# Nanobody design against an Actinomycetes helix-turn-helix protein

The target is a helix-turn-helix domain-containing protein from Actinomycetes.

Target sequence: MGTAEKFRMFEDLDEDLPDLLVKLRGKASHKQVAEVAGVRPIRIRELESGVDHPENLKTLGKVLKAYRVRLGVALPTSGR

Starting nanobody, numbered sequentially rather than by an antibody scheme: QVKLEESGGGLVQAGRSLRLSCAASEHISSLSVMGWFRQAPGKERESVAVIFIGDGITSYADSVKGRFTISRDNAKKTLYLQMNSLKPEDTAVYYCAAKLKSDPPSRSWGQGTQVTVSS

A model of the two together, with the target as the first chain:
């Protein structure tokens, strides 16, 4: 594994994930990202605003893939 | 930082209507999105209706579509939720929320207003 990857740990997922999505989009429009991700622009706006939608998990997966970002979890430390 | 104050809650019979108001301390043009959320006893807070300020597009929870309408009055810095055909399951504390057009974005919440729908 020769690739250095950067990781961000979420302190508060409910607050931090929507804000990270806005930052990852940067100057691109919702329409531009939606075209690459294969979702409707409104689904991205809902994610970025903390709005509940039945497809939010699916939309998140497609949008992260479009940004070439991976989502992972840190498992509990052994012995604690 | 945006100060938000809800009003208009109360006790109402099923089938009747209420209109909630949310007064904001900032001009609505400084906000990216405003919305209404609710929390019933023992349940998670859920989104009810939001309006995206730049283009006026709205999004509603399926449970309220056709019954609730979100709107705004920019001159009064006020967000509204018109709630028609109320049902007992609409009973909750209703919260106004808004995000500033800041970097990083900042979300603010009101203190909530109780809506109780009796059969």
């Amino acid at each position: 594994m020769g690739t250095a990857e950067k990781f961000r740990m979420f302190e508060d997922l409910d607050e931090d994930l929507p804000d990270l999505l806005v930052k990852l989009r940067g100057k691109a429009s919702h329409k531009q990202v939606a075209e690459v991700a294969g979702v409707r622009p409104i689904r991205i706006r809902e994610l970025e605003s903390g709005v509940d939608h039945p497809e939010n998990l699916k939309t998140l997966g497609k949008v992260l893939k479009a940004y070439r970002v991976r989502l992972g979890v840190a498992l509990p430390t052994s012995g604690r | 930082q945006v100060k938000l104050e809800e009003s208009g809650g109360g006790l109402v019979q099923a089938g009747r209507s209420l209109r909630l108001s949310c007064a904001a301390s900032e001009h609505i043009s400084s906000l990216s999105v405003m919305g209404w959320f609710r929390q019933a006893p023992g349940k998670e807070r859920e989104s009810v209706a939001v309006i995206f300020i730049g283009d006026g597009i709205t999004s509603y929870a399926d449970s309220v579509k056709g019954r609730f309408t979100i709107s705004r009055d920019n001159a009064k810095k006020t967000l509204y939720l018109q709630m028609n055909s109320l049902k007992p399951e609409d009973t909750a504390v209703y919260y106004c929320a808004a995000k500033l057009k800041s970097d990083p974005p900042s979300r603010s919440w009101g203190q909530g207003t109780q809506v109780t729908v009796s059969s």

All structures and binding effects described here are computed, and none has been measured.

## Design 1: K99Y and P105E

In the binder's CDR3, Lys99 forms a salt bridge with target Asp19 and a hydrogen bond to the backbone of target Glu48, while Pro105 rests against the same aspartate. Changing them to tyrosine and glutamate is predicted to impair binding, so the starting nanobody remains the incumbent.

The variant cannot be placed reliably on the target. Removing a positive charge and adding a negative one beside Asp19 is a plausible cause.

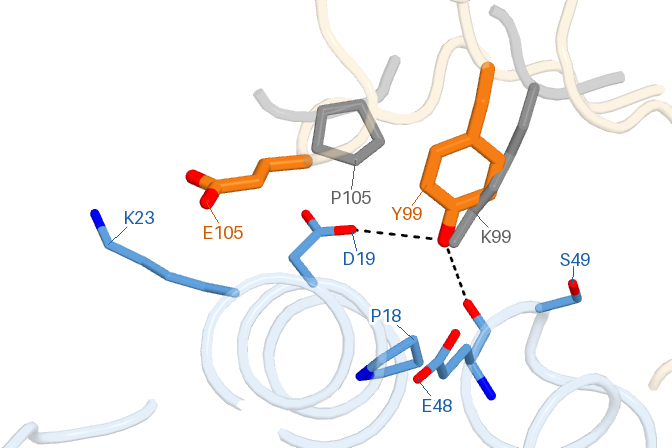
K99Y and P105E near target Asp19, Lys23 and Glu48, with old side chains in gray, new ones in orange and target residues in blue. Only one of the repeated predictions is pictured each time, with dashes for its possible hydrogen bonds; a bond that most other predictions lack is treated as absent in the text.

## Design 2: F52T and P105K

Phe52 in CDR2, which lies against target Ile42 and Arg45, becomes threonine, and Pro105, next to target Asp19, becomes lysine. The pair is predicted to impair binding and is dropped.

No dependable bound structure emerges. Threonine probably covers too little of the target helix, though the lysine may also contribute.

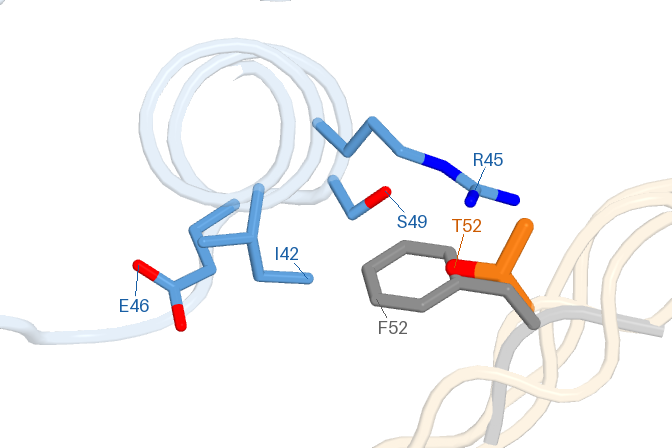
F52T laid onto the earlier design's pose, beside target Ile42, Arg45, Glu46 and Ser49.

## Design 3: V33I and V50F

Two binder valines grow larger: Val33 in CDR1, which touches target Ser49, and Val50 in CDR2, which touches target Val51. Together the changes are predicted to impair binding, and the incumbent stands.

The complex is too uncertain to assign contacts. A phenyl ring may crowd the valine-to-valine contact, but neither change is tested alone.

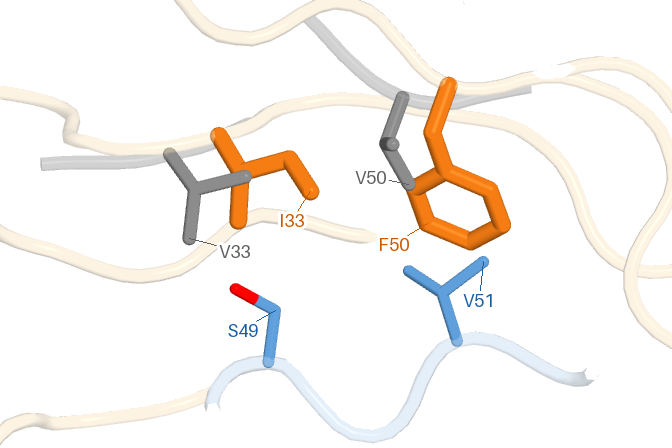
V33I and V50F with target Ser49 and Val51.

## Design 4: V33F and F52W

Binder Val33, against target Ser49, becomes phenylalanine, and Phe52, against target Ile42 and Arg45, becomes tryptophan. This design is predicted to improve binding and becomes the incumbent.

Phe33 reaches target Val51 as well as Ser49. Trp52 keeps the old contacts, extends to target Glu46 and Ser49, and hydrogen-bonds to that serine. Elsewhere, binder Arg107 gains a salt bridge with target Asp14, and binder Ser59 stops packing against target Glu46. The larger rings likely cover the helix end more fully, although the gain cannot be divided between them.

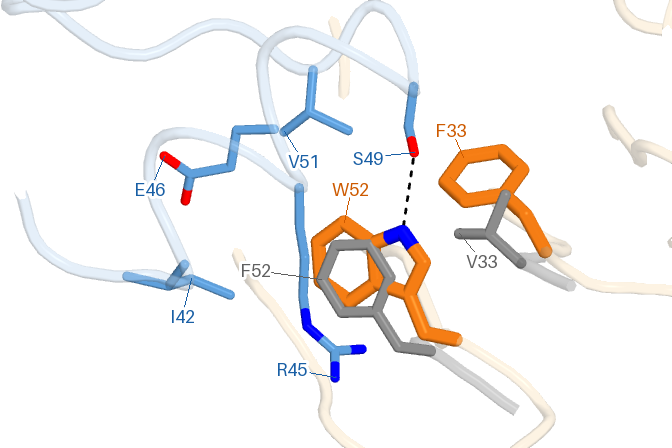
F52W and V33F among target Ile42, Arg45, Glu46, Ser49 and Val51.

## Design 5: I57F and R107K

Ile57 in CDR2 only grazes target Ile42 and Arg45. Arg107 in CDR3 forms salt bridges with target Asp14 and Glu15 and hydrogen-bonds to the backbone of target Ser49. Changing them to phenylalanine and lysine is predicted to impair binding severely, and neither is kept.

The binding geometry is unresolved. Lysine preserves the charge but may be unable to hold several partners as arginine does, and the added ring could carry its own cost.

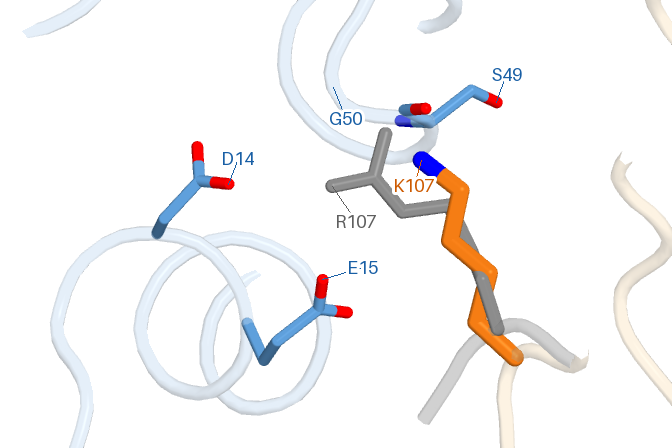
R107K superimposed on the earlier design's pose, near target Asp14, Glu15 and Ser49.

## Design 6: R107W

Tryptophan replaces binder Arg107, the link to target Asp14, Glu15 and Ser49. The change is predicted to impair binding greatly, so arginine stays.

There is no trustworthy model of the new contacts. A bulky, neutral indole cannot form salt bridges, which probably makes it a poor match for this acidic patch.

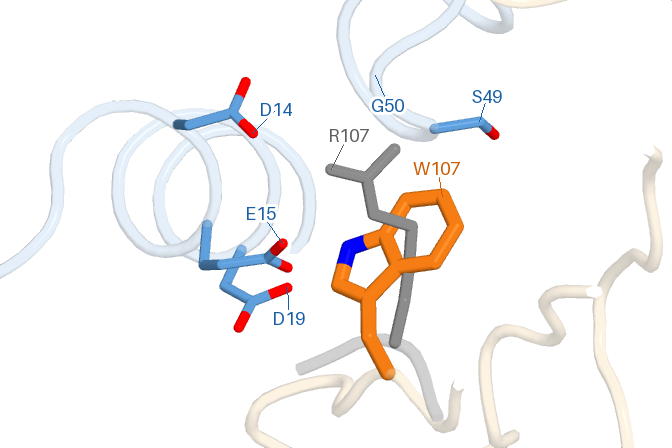
R107W laid onto the earlier design's pose, with target Asp14, Glu15, Asp19 and Ser49.

## Design 7: P104H

Pro104 in CDR3, which has no persistent target contact, becomes histidine. Predicted binding is essentially unchanged, and the incumbent keeps its proline.

His104 leans against target Lys23. Touching this flexible side chain apparently adds little.

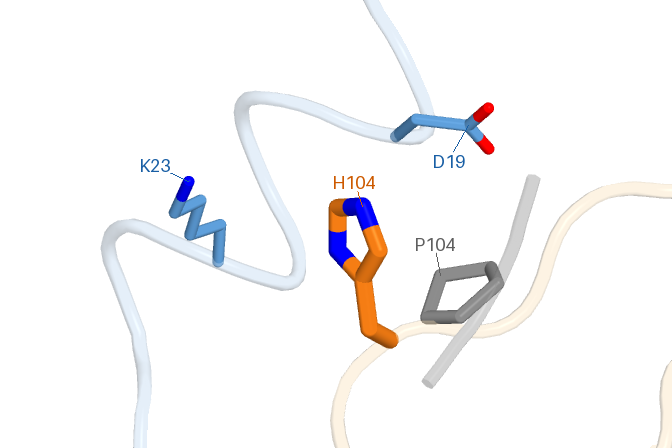
P104H near target Asp19 and Lys23.

## Design 8: W52H and D103Q

Binder Trp52, which spans target Ile42, Arg45, Glu46 and Ser49, becomes histidine. Asp103 in CDR3, which just brushes target Lys23, becomes glutamine. The combination is predicted to impair binding sharply and is discarded.

The nanobody's position on the target is uncertain. Histidine, like threonine earlier, offers less nonpolar surface at position 52, which may explain the loss, though both were tried alongside another change.

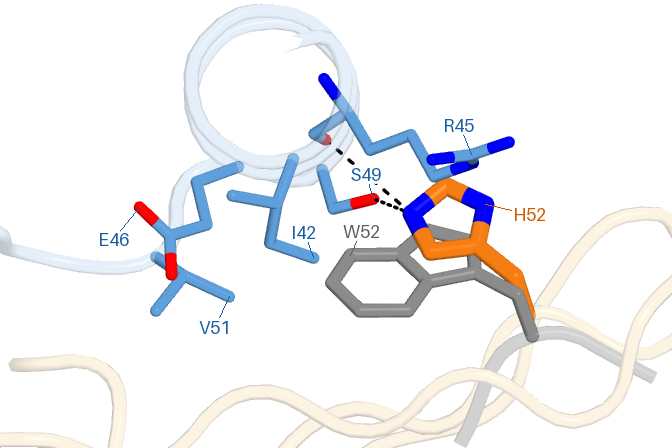
W52H with target Ile42, Arg45, Glu46, Ser49 and Val51.

## Design 9: D55N

Asp55 in CDR2 forms a salt bridge with target Arg45. Changing it to asparagine is predicted to impair binding by a wide margin, so aspartate is retained.

No reliable complex is obtained. Because asparagine is nearly the same size but neutral, the result suggests that the negative charge is what matters here.

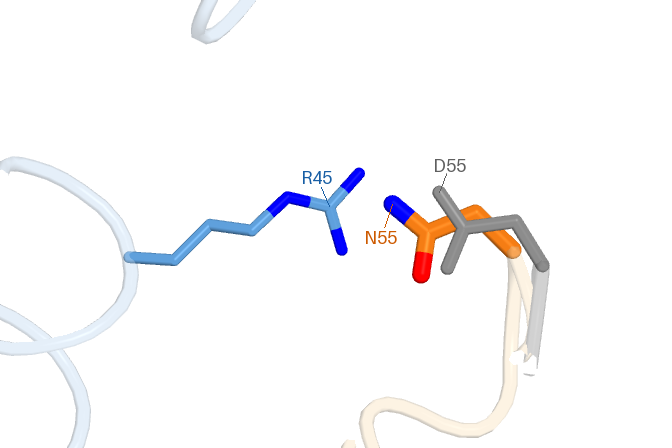
D55N overlaid on the earlier design's pose, beside target Arg45.

## Design 10: R107K

Binder Arg107, partner to target Asp14, Glu15 and Ser49, becomes lysine, this time alone. The change is predicted to impair binding and is not adopted.

Lys107 makes only glancing contact with target Glu15 and Ser49, without the salt bridges or the backbone hydrogen bond. Positive charge seems insufficient without arginine's broad guanidinium group. The loss is smaller than in design 5, suggesting that I57F added to the damage there.

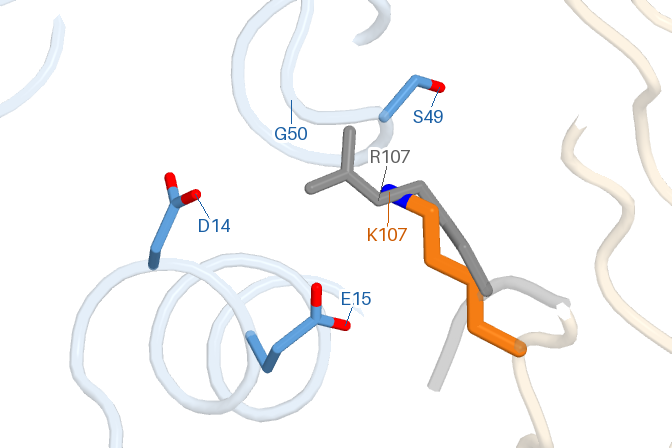
R107K with target Asp14, Glu15, Ser49 and Gly50.

## Design 11: I57D and P104K

Binder Ile57, at the fringe of target Ile42 and Arg45, becomes aspartate, and Pro104, with no lasting contact, becomes lysine. The pair is predicted to leave binding about the same, and the incumbent holds.

Asp57 forms a salt bridge with target Arg45, Lys104 finds no steady partner, and binder Phe33 loses contact with target Val51. The new bridge may add little because binder Asp55 already pairs with that arginine.

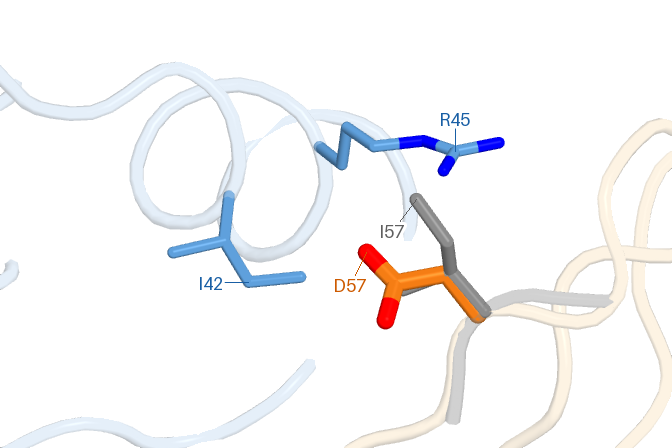
I57D beside target Ile42 and Arg45.

## Design 12: D103R and R107T

Arginine replaces binder Asp103, which lightly touches target Lys23, and threonine replaces Arg107, which engages target Asp14, Glu15 and Ser49. These changes are predicted to impair binding heavily and are set aside.

The model gives no clear bound arrangement. Threonine is short and neutral, and an arginine elsewhere in the loop apparently cannot make up for the lost one. Arg103 might also repel target Lys23.

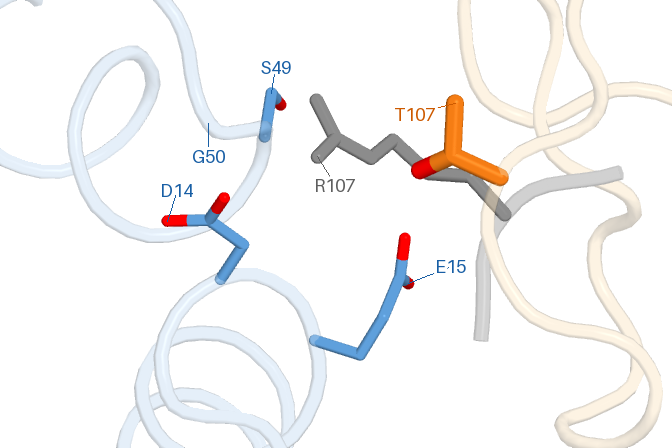
R107T near target Asp14, Glu15, Ser49 and Gly50.

## Design 13: K99R

Binder Lys99, which links target Asp19 and the backbone of target Glu48, becomes arginine. This single change is predicted to improve binding greatly, and it joins V33F and F52W in the new incumbent.

Arg99 keeps both interactions and also lies against target Val22. Binder Phe37 now meets target Gly50, and binder Pro105 meets target Val22 and Lys23. Some contacts are lost: binder Phe33 with target Val51, the hydrogen bond from binder Ser59 to target Glu46, and the salt bridge from binder Arg107 to target Asp14. Arginine's longer reach and flat end probably fit better between the two target helices while preserving the charge.

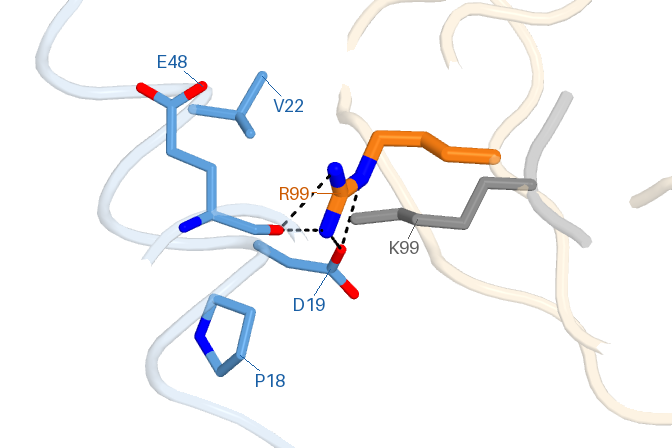
K99R among target Pro18, Asp19, Val22 and Glu48.

## Design 14: D103S and P105A

In the incumbent, Asp103 has no stable target contact and Pro105 sits against target Val22 and Lys23. Changing them to serine and alanine is predicted to improve binding, and both are carried forward.

Ser103 also lacks a steady partner, and Ala105 only skims target Asp19, so the contacts do not explain the gain. Less negative charge near an acidic surface or a less constrained CDR3 might help, but the two changes are not separated.

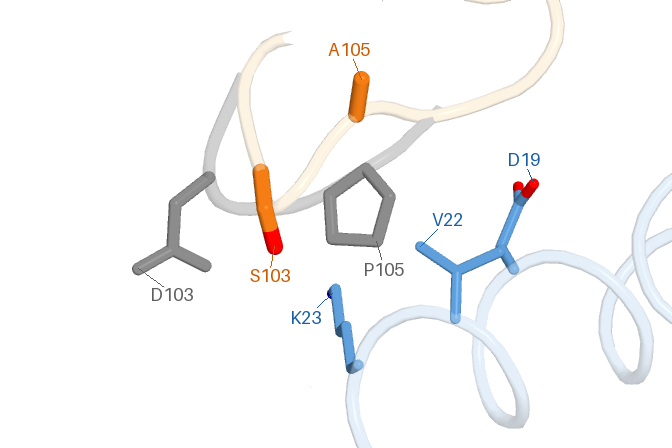
P105A and D103S with target Asp19, Val22 and Lys23.

## Design 15: R99D and R107Y

Binder Arg99, in contact with target Asp19, Val22 and Glu48, becomes aspartate, and Arg107 becomes tyrosine. In this incumbent, Arg107 hydrogen-bonds to the backbones of target Asp14, Glu15 and Ser49, forms a salt bridge with Glu15, rests on target Pro18, and bonds to Asp19 through its own backbone. The design is predicted to impair binding severely, so both arginines stay.

The variant has no well-defined placement. Losing two positive charges and adding a negative one likely sets CDR3 at odds with the acidic helix.

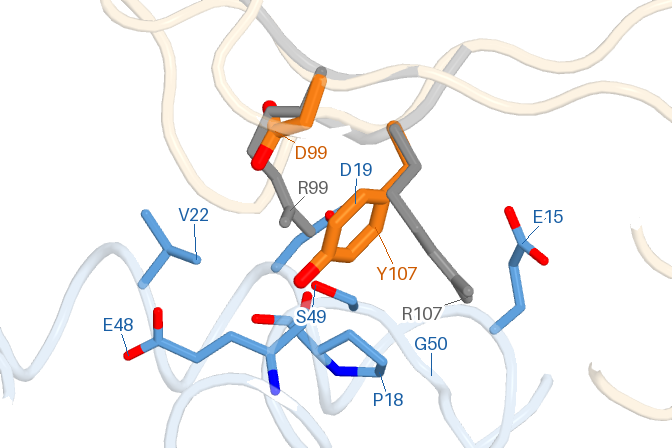
R107Y and R99D laid onto the earlier design's pose, near target Glu15, Pro18, Asp19, Val22, Glu48 and Ser49.

## Design 16: R107F

Phenylalanine replaces binder Arg107 amid target Asp14, Glu15, Pro18, Asp19 and Ser49. It is predicted to impair binding strongly and is rejected.

Phe107 keeps the backbone hydrogen bond to Asp19 and touches Ser49, but its ring cannot reproduce arginine's polar interactions. In the binder framework, Arg45 loses its salt bridge to target Asp14, Trp109 loses its hydrogen bond to target Glu15, and Glu44 comes close to the like-charged Asp14. Binder Ala105 gains contact with target Val22 and Lys23, apparently too little to offset the disrupted network.

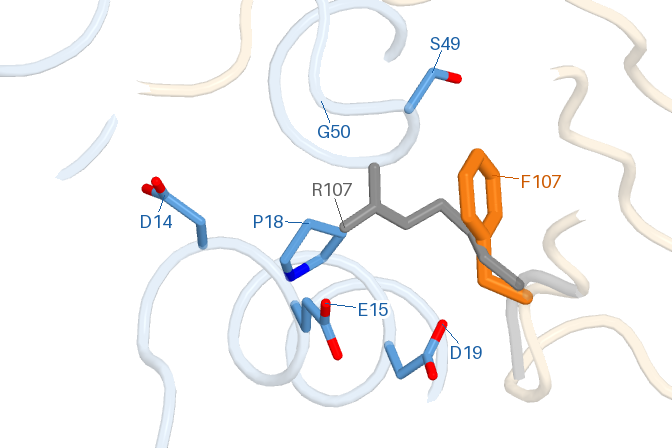
R107F with target Asp14, Glu15, Pro18, Asp19 and Ser49.

## Design 17: R99W

Binder Arg99, which connects target Asp19, Val22 and Glu48, becomes tryptophan. The change is predicted to impair binding greatly, leaving the incumbent in place.

The new contacts cannot be established. The likely problem is a rigid, uncharged ring where Asp19 favors a positive partner, consistent with the tyrosine in design 1.

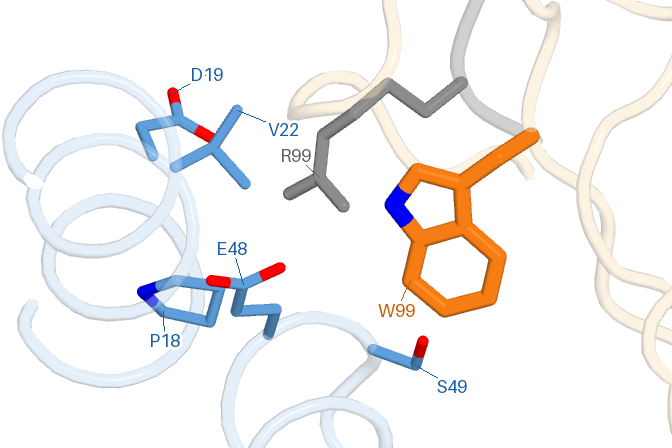
R99W near target Pro18, Asp19, Val22, Glu48 and Ser49.

## Design 18: F33Y and R99E

Binder Phe33, against target Ser49, becomes tyrosine, and Arg99, bound to target Asp19, Val22 and Glu48, becomes glutamate. Together they are predicted to impair binding sharply, and neither is kept.

Tyr33 still touches Ser49, while Glu99 puts a negative charge beside Asp19. Binder Trp52 loses its packing and hydrogen bond with target Ser49, and binder Arg45 loses its bridge to target Asp14, although binder Ala105 gains contact with target Asp19 and Lys23. Charge repulsion is a likely cause, but a cost from the added hydroxyl cannot be excluded.

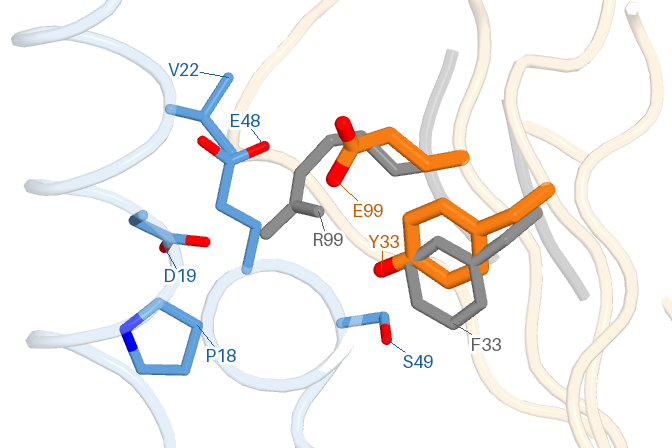
R99E and F33Y with target Asp19, Val22, Glu48 and Ser49.

## The resulting nanobody: V33F, F52W, K99R, D103S and P105A

Design 14 is the best overall. It is predicted to bind far better than the starting nanobody, and its interface is modelled with confidence.

Final sequence: QVKLEESGGGLVQAGRSLRLSCAASEHISSLSFMGWFRQAPGKERESVAVIWIGDGITSYADSVKGRFTISRDNAKKTLYLQMNSLKPEDTAVYYCAARLKSSPASRSWGQGTQVTVSS

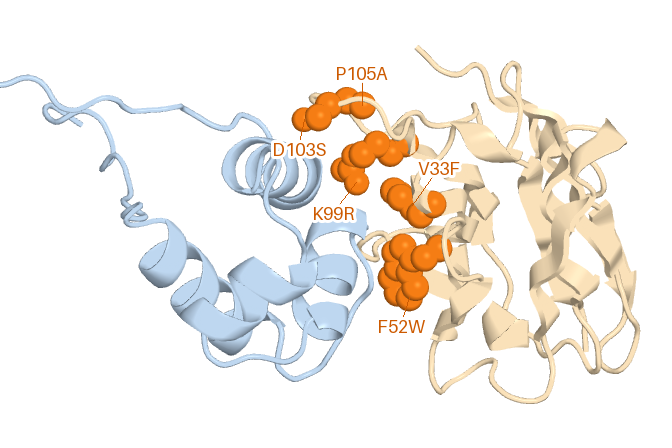
The whole final complex, with the target in pale blue, the binder in pale orange and side chains that differ from the start as orange spheres.

## What the predictions favor against this target

The predictions favor arginine at binder positions 99 and 107, facing the acidic helix that carries target Asp14, Glu15 and Asp19. Each pairs with a carboxylate there and also reaches the target backbone at Glu48 or Ser49. Lysine is weaker at both positions, and every design with an aromatic, acidic or small polar replacement is predicted to impair binding.

Along the helix from target Ile42 to Ser49, they favor a large aromatic at binder position 52 and a negative charge at 55 to meet target Arg45. Trp52 is supported as a pair with Phe33, as is Ser103 with Ala105.

The modelled framework contributes too, though it is never varied. Binder Arg45 pairs with target Asp14 and Glu15, and binder Trp109 hydrogen-bonds to Glu15. Binder Phe37 and Ser47, together with Val50 of CDR2, hold the target loop from Gly50 to Asp52.

Extra peripheral contacts from binder His104 or Asp57 bring no predicted gain in the designs tried. The predictions argue most clearly against replacing either CDR3 arginine or neutralizing Asp55 and, on the evidence of paired changes only, against a smaller side chain at position 52 or a bulky one at 50.